A tyrosine projecting from a helix, beside a strand available for backbone pairing, marked this site on a beta-ketoacyl-ACP reductase from Bacillota. The binder was an 86-residue miniprotein. Every structure and binding outcome here was computed, and none was measured.

Target sequence: MRKGGKQSLVVDVTGKVVVITGSSRGIGRELAKAYAKEKAKVVINYHKSEKQAKELYQEILEYNKDCLLIRADVTNPTDVQQMYQVIVKYFQRVDVLINNAGICDDNKIQNMSFEQWKSVIDVNLTGVFLCCKQFSKIMMEQQSGKIINIASVKGQEGSAEQVNYSSSKAGIISLTKSLARELGEYNIAVNAVCPGFVVTDLNRNITYKKEIAEKRSLIKSTNAIQDFVNFTIYLSSDQMLGGSGRVFNLDSRI

Starting binder: MRVLSAKVERDENGRIIRILNEVEDEETGKIAKVESVIYKPGKPVSYIEYKVGGITVFIPLPWEKKEELGKSFPELKEVLEEVERQ

Structure prediction before any mutation:
Amino acid sequence: MRKGGKQSLVVDVTGKVVVITGSSRGIGRELAKAYAKEKAKVVINYHKSEKQAKELYQEILEYNKDCLLIRADVTNPTDVQQMYQVIVKYFQRVDVLINNAGICDDNKIQNMSFEQWKSVIDVNLTGVFLCCKQFSKIMMEQQSGKIINIASVKGQEGSAEQVNYSSSKAGIISLTKSLARELGEYNIAVNAVCPGFVVTDLNRNITYKKEIAEKRSLIKSTNAIQDFVNFTIYLSSDQMLGGSGRVFNLDSRI
Amino acid sequence: MRVLSAKVERDENGRIIRILNEVEDEETGKIAKVESVIYKPGKPVSYIEYKVGGITVFIPLPWEKKEELGKSFPELKEVLEEVERQ
């Protein structure tokens, strides 16, 4: 028990129900583990990466029994509705929605098929809309909630060969600002987070990209995953009450 | 919940590493799957897999409840006793 004097900052998400879309791998997987270690009640979502999703779930269940795993396609409104209903029945609330599900399907404009365009827009943007629409319902009833949309600096700057991805991430930024205006009266904060450069297991040869990212960064020694995890947990906590409608860039690349 | 079957997977040393059960929800009659994973340094974990419309939901099953299920299904009871000896 602390009495007298100033206390250190304590970030506490114990018992909060945190839904993380696309959380079987990558930075979503790291978020799910971190929230679970902080004793949140975590909902892991995947669509296709079942082996990785089960491995994560099995790992988390060793130390956190308040965890659900749900296979659902965020582009399918019926799947999102069913996922919502299951979560609300099981946990009776949702405190944090993290819209992290996303894909890339890069190509030069002359070679990009309509399906490459549509599929990225559907997952990265439509899926965020569908989850926000559904999960905000219980947050409105609660008069509390946090929505965190994972965006990208590519949505602010654009990126060659990524007209689909960049457009989807720009859409997330605008969607975030619009929803923050609508949901503020219900004490629901809506923000976007742009992670720094993160090395993924999916890239065949990422050393070249890592070297370029480091050269472009104002701060040369970084831990982008840890920065993202720590900031996102803080942003979703009761220690952050007044921030909404904002875009937080978590790197220094110029 | 009533156990209908128990299948095991073993590693190259013959140790049980996974247990798969089919179970019946006695209220609805629907069949679900329970998967239990035996980690070498950690405690075993179990969860129940449901289909709900077009989605799949996995819900934790505390390991202690597996022992309760084993009381009504001798093959599972024998498997759980072997796991305890490992």

In the starting model, binder strand 5 paired with target Leu69 and Arg71, while binder Tyr47 and Phe58 both leaned on that tyrosine, target Tyr57. Each candidate made replacements in the best binder so far, the incumbent, and was compared with it.

## Candidate 1: positions 45, 52 and 54

According to the prediction, Val45→Leu, Val52→Ala and Gly54→Arg together made the binder worse at holding the target, so they were dropped. Arg54 gained a salt bridge to target Asp79. However, Leu45 lost the valine's contacts with target Gln58, Leu61 and Glu62, Ala52 no longer reached target Val86, and binder Glu35 lost its salt bridge to target Lys54. Those losses probably outweighed the gain.

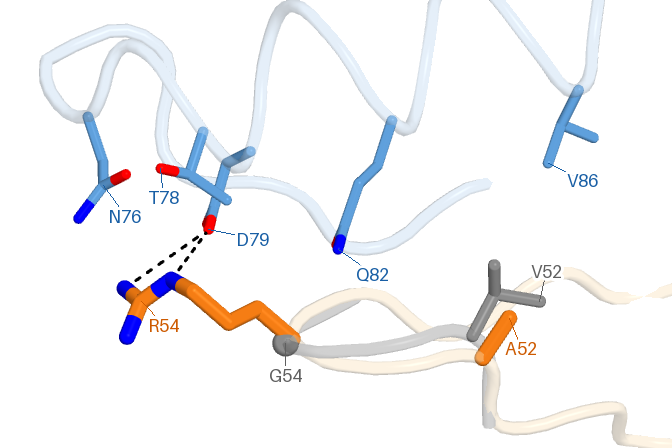
Gly54→Arg and Val52→Ala near target Asp79, Gln82 and Val86, with old side chains gray, new ones orange and target residues blue. These views use one predicted model apiece and draw its polar contacts as dashes; the description keeps to bonds found in a majority of the models.

## Candidate 2: position 31

With Ile31→Glu, the binder was predicted to grip the target about the same. Neither side chain at this strand 3 position made lasting contact with the target. A salt bridge appeared elsewhere, between binder Glu49 and target Lys54, without evident benefit. The incumbent stayed.

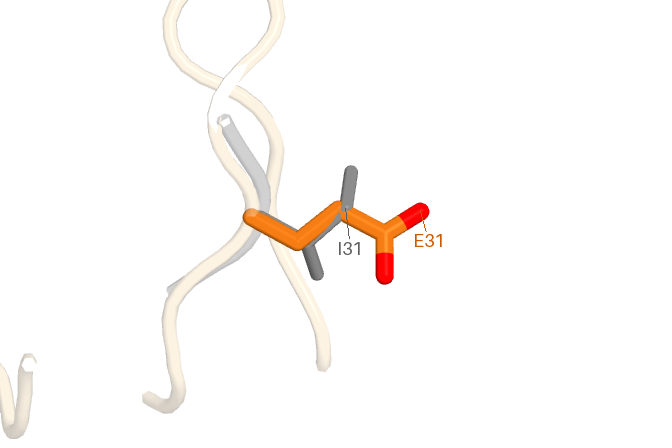
Ile31→Glu, with no target residue near enough to draw.

## Candidate 3: position 58

When Phe58→Tyr was introduced, modelled binding stayed about the same. The ring still lay against target Tyr46, Lys54, Tyr57 and Leu69, and the new hydroxyl added hydrogen bonds to target Tyr46 and Glu50. Such bonds may only repay the cost of taking polar groups out of water. Phenylalanine was retained.

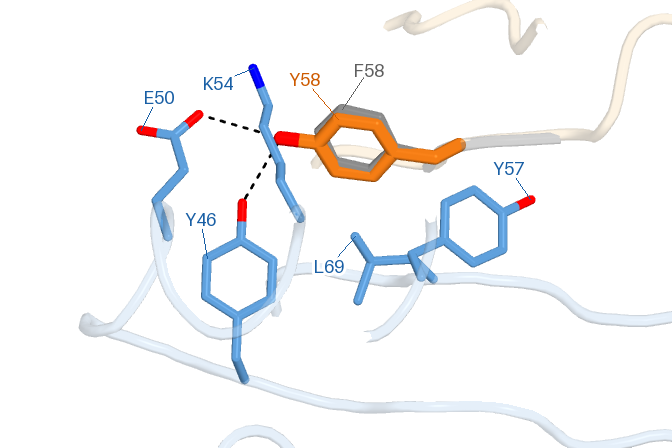
Phe58→Tyr among target Tyr46, Glu50, Lys54, Tyr57 and Leu69.

## Candidate 4: position 39

Once Tyr39→Arg was in the sequence, predicted affinity was higher, and this became the incumbent. The loop tyrosine had hydrogen-bonded to target Gln58 and rested against Glu62. Arginine gave up that bond, touched target Gln58 and Glu59, and formed a salt bridge with Glu62, as did neighboring binder Lys40. Positive charge plausibly suited this acidic stretch of helix.

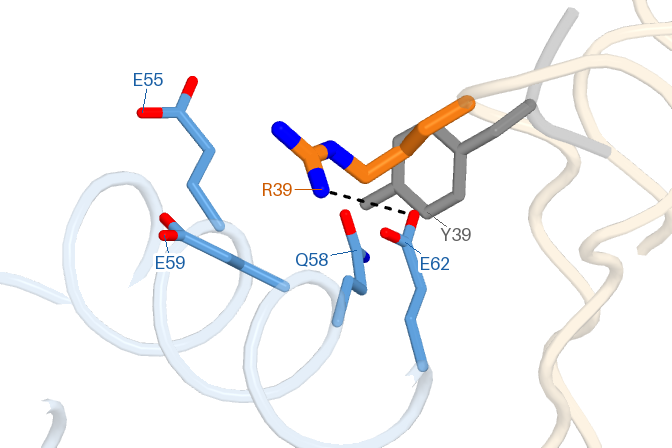
Tyr39→Arg beside target Gln58, Glu59 and Glu62.

## Candidate 5: position 47

The prediction was that Tyr47→Pro made the binder far worse at holding the target, and it was discarded. The tyrosine had covered target Tyr57, Gln58 and Leu61 and hydrogen-bonded to Gln58. No reliable complex emerged with proline, which lacks both the aromatic ring and a backbone NH and may have disrupted binder strand 4.

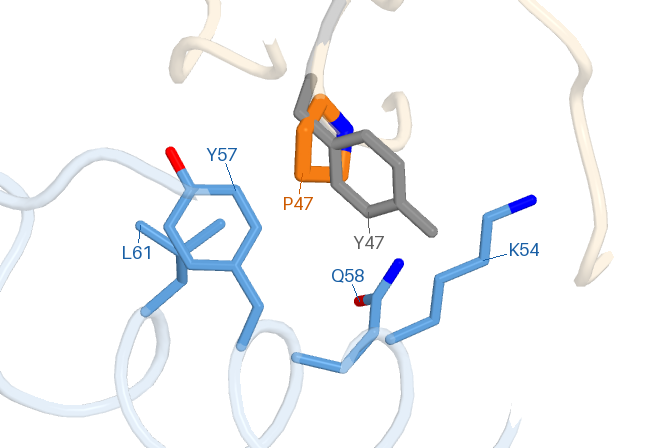
Tyr47→Pro facing target Tyr57, Gln58 and Leu61.

## Candidate 6: positions 43, 47 and 55

With Lys43→Ser, Tyr47→Thr and Ile55→Arg, the modelled grip was far worse, leaving the incumbent in place. The binder could not be positioned with confidence. Lys43 had made no lasting contact, but Ile55 had nestled among target Ala72, Asp79, Gln82 and Met83. Losing that greasy side chain, the Tyr47 ring, or both was the likely cause.

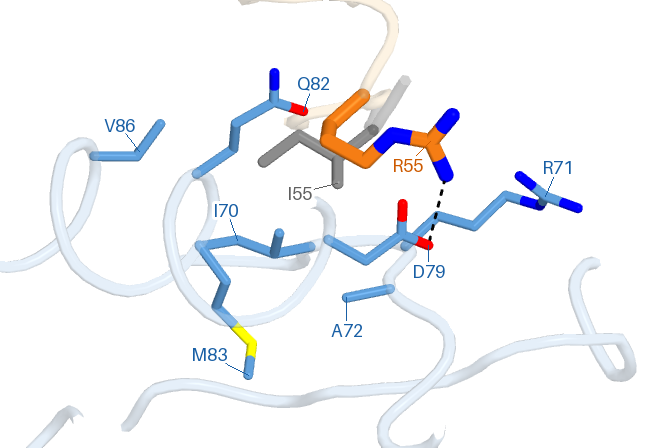
Ile55→Arg near target Ala72, Asp79, Gln82 and Met83.

## Candidate 7: position 58

When Phe58→Tyr was introduced alongside Arg39, predicted binding again stayed about the same. The hydroxyl reached target Tyr46 and Glu50 as before, while the ring and backbone kept their contacts. The replacement was not adopted.

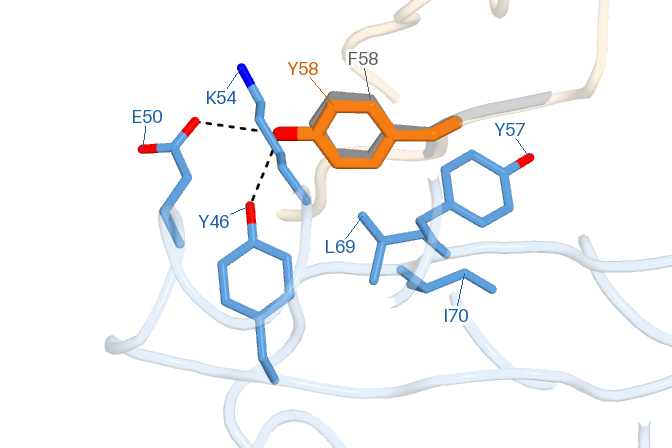
Phe58→Tyr with target Tyr46, Glu50, Tyr57 and Leu69.

## Candidate 8: position 59

Once Ile59→Val was in place, computed affinity was essentially unchanged. Valine, also branched and comfortable in a strand, still touched target Leu68 and Tyr90, although binder Pro60 lost contact with target Cys67. The extra carbon seemed dispensable, but the incumbent kept isoleucine.

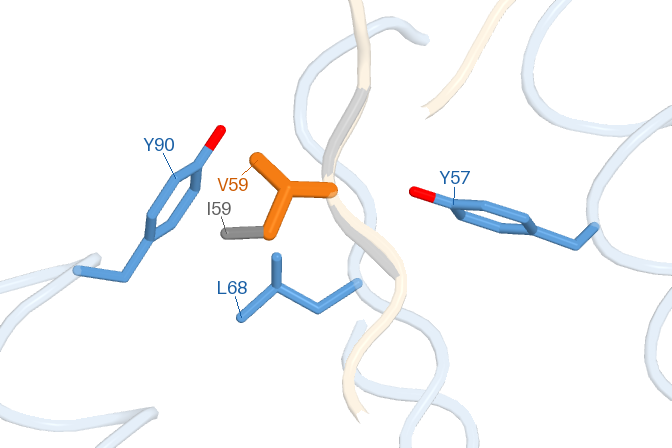
Ile59→Val beside target Leu68 and Tyr90.

## Candidate 9: positions 37, 58 and 66

According to the prediction, Val37→Ile, Phe58→Tyr and Lys66→Val made the binder better at holding the target, and all were carried forward. Ile37 met target Gln58 as valine had, Tyr58 added its familiar hydrogen bonds, and helix position 66 stayed off the interface. Binder Arg39 and Lys40 actually lost some contacts.

The contacts did not explain the gain. Tyr58 alone had been neutral, which pointed to the other replacements or to the combination.

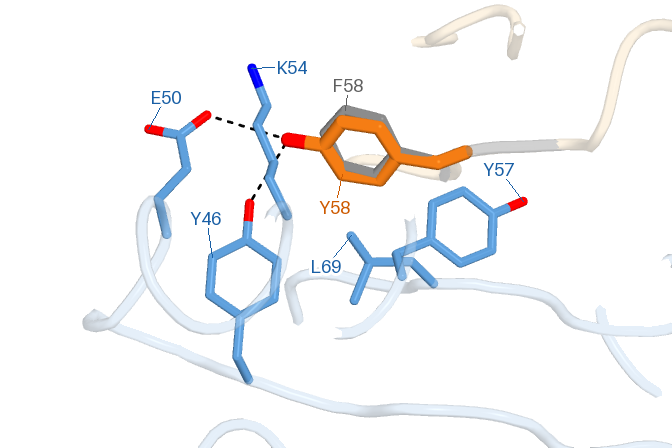
Phe58→Tyr surrounded by target Tyr46, Glu50, Lys54, Tyr57 and Leu69.

## Candidate 10: positions 39, 58 and 61

With Arg39→Leu, Tyr58→Phe and Leu61→Met, the expected grip was about the same, so the incumbent stood. Leu39 touched target Glu62 without a salt bridge, Phe58 gave up the hydroxyl's bonds, and binder loop position 61 remained out of contact. Charge at position 39 therefore looked optional here, and the earlier gain may have owed something to removing tyrosine.

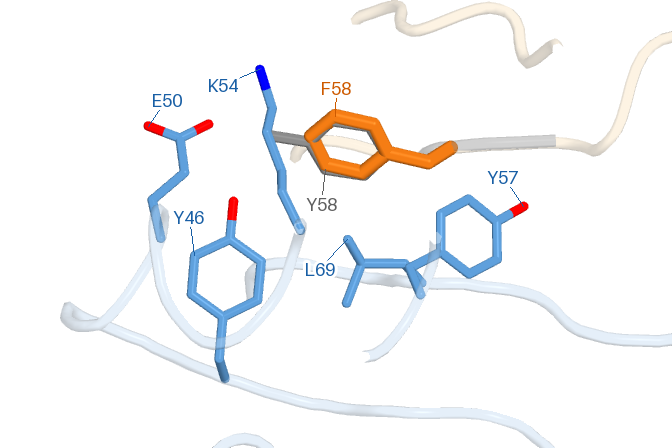
Tyr58→Phe near target Tyr46, Glu50 and Tyr57.

## Candidate 11: positions 35, 58 and 59

When Glu35→Gln, Tyr58→Gln and Ile59→Gln were introduced, predicted binding weakened, and the set was rejected. Neutral Gln35 lost the salt bridge to target Lys54. Binder Gln58 kept the backbone bonds but no longer reached target Tyr46 or Glu50, and Gln59 lost target Leu68. Any of these could have contributed.

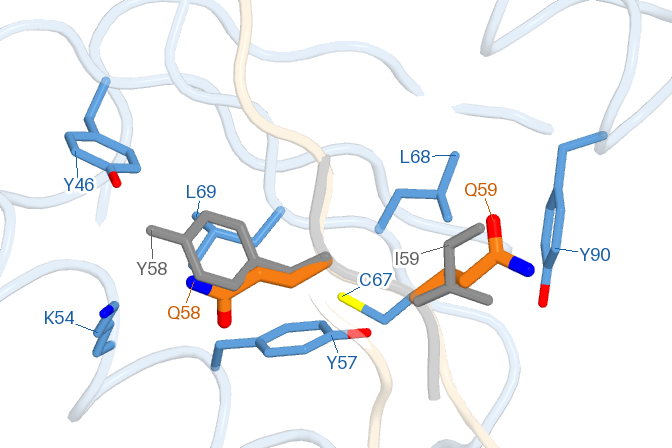
Tyr58→Gln and Ile59→Gln near target Tyr57, Leu68, Leu69 and Tyr90.

## Candidate 12: positions 49, 54 and 55

Once Glu49→Ile, Gly54→Ser and Ile55→Leu were in the sequence, modelled affinity was about unchanged, and none was kept. Glu49 had only grazed target Lys54, and Ile49 made no lasting contact. Ser54 traded a backbone bond to target Gln82 for bonds to Arg71 and Asp79. Leu55 preserved isoleucine's contacts and added target Ile70, suggesting that either aliphatic shape fitted.

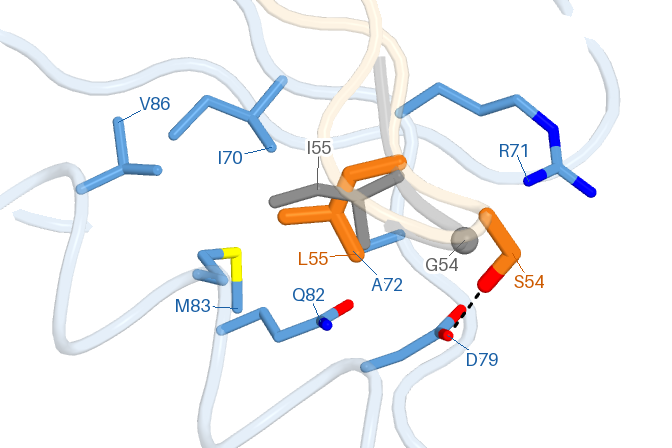
Ile55→Leu and Gly54→Ser near target Ile70, Arg71, Asp79 and Gln82.

## Candidate 13: positions 37, 46 and 56

In the prediction, Ile37→Met, Ser46→Arg and Thr56→Lys left the binder far worse at holding the target, so the incumbent remained. Met37 still met target Gln58, and position 46 still just brushed target Leu61. Lys56 kept its backbone pairing and gained a salt bridge to target Glu50, but sat close to positively charged target Arg71. Repulsion and the loss of strand-favoring branched residues were possible causes, though the contacts hardly explained so large a drop.

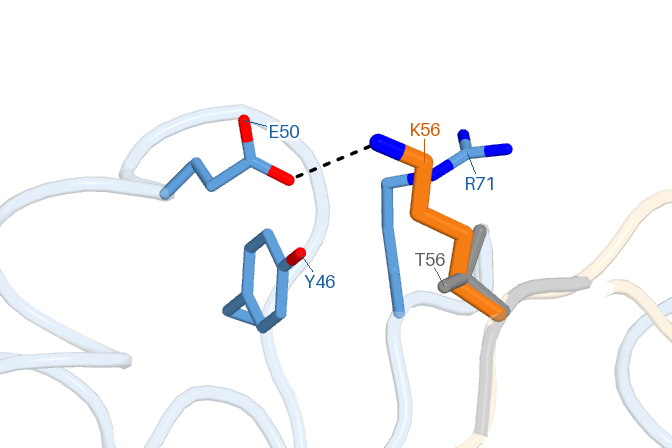
Thr56→Lys near target Tyr46, Glu50 and Arg71.

## Candidate 14: positions 47, 55 and 59

With Tyr47→Asn, Ile55→His and Ile59→Lys, the computed grip was far worse, and these were discarded. Asn47 retained target Tyr57 but lost Gln58 and Leu61. His55 hydrogen-bonded to target Asp79 and Gln82 but lost Ala72 and Met83, while Lys59 still lay against target Leu68 and Tyr90. The new polar bonds apparently could not replace the hydrophobic packing.

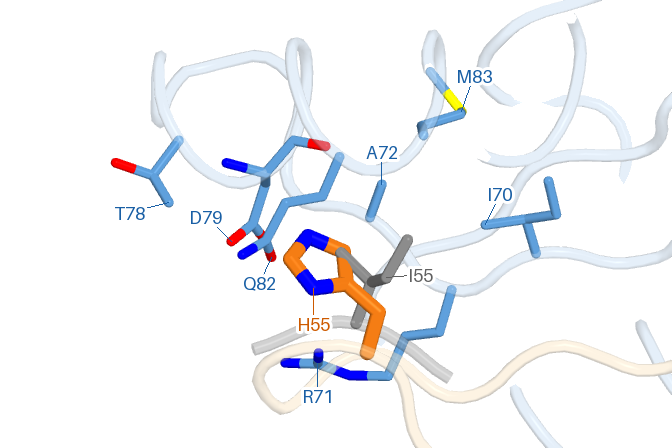
Ile55→His near target Ala72, Asp79, Gln82 and Met83.

## Candidate 15: position 58

When Tyr58→Arg was introduced, predicted binding stayed about the same, and tyrosine was retained. Arginine kept the backbone bonds, lay along target Lys54, Tyr57 and Leu69, hydrogen-bonded to Tyr46 and formed a salt bridge with Glu50. Its charge near target Lys54 may have offset that bridge. An aromatic ring was evidently not required.

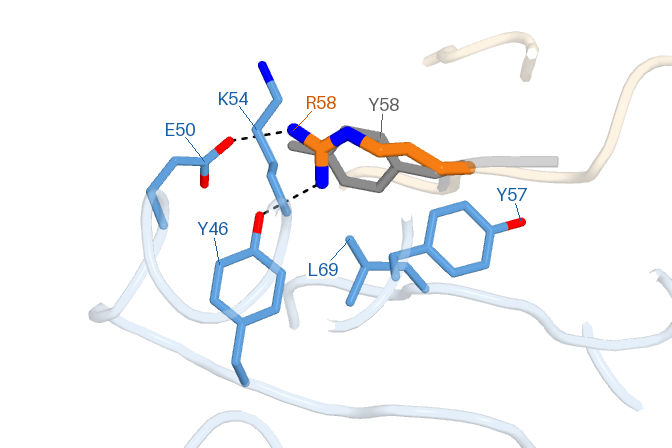
Tyr58→Arg among target Tyr46, Glu50, Lys54, Tyr57 and Leu69.

## What the predictions favored

Candidate 9 was the overall best, carrying Val37→Ile, Tyr39→Arg, Phe58→Tyr and Lys66→Val. It was predicted to bind far better than the start, with a confidently modelled interface.

Final binder: MRVLSAKVERDENGRIIRILNEVEDEETGKIAKVESIIRKPGKPVSYIEYKVGGITVYIPLPWEKVEELGKSFPELKEVLEEVERQ

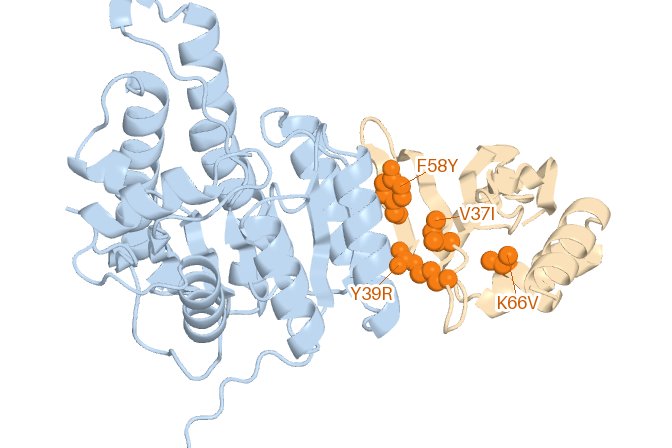
The final complex, with the target pale blue, the binder pale orange and side chains that differ from the start as orange spheres.

The predictions favored a binder strand paired with target Leu69 and Arg71 through positions 58 and 56, with Tyr47 covering the helix at target Tyr57, Gln58 and Leu61. Along that strand, they favored isoleucine or leucine at 55 against target Ala72 and Met83, isoleucine or valine at 59 against target Leu68 and Tyr90, and a large side chain at 58, whether phenylalanine, tyrosine or arginine. At the edges, the best model had Glu35 paired with target Lys54, Ile37 on target Gln58, Val45 on target Leu61, and Arg39 at target Glu62, where leucine also seemed acceptable.

The clearest thing to avoid was proline at 47. Small polar residues there, polar or charged ones at 55 and 59, and lysine at 56 also accompanied weaker predicted binding, though only in combinations. Extra hydrogen bonds and salt bridges were no dependable substitute for the existing packing.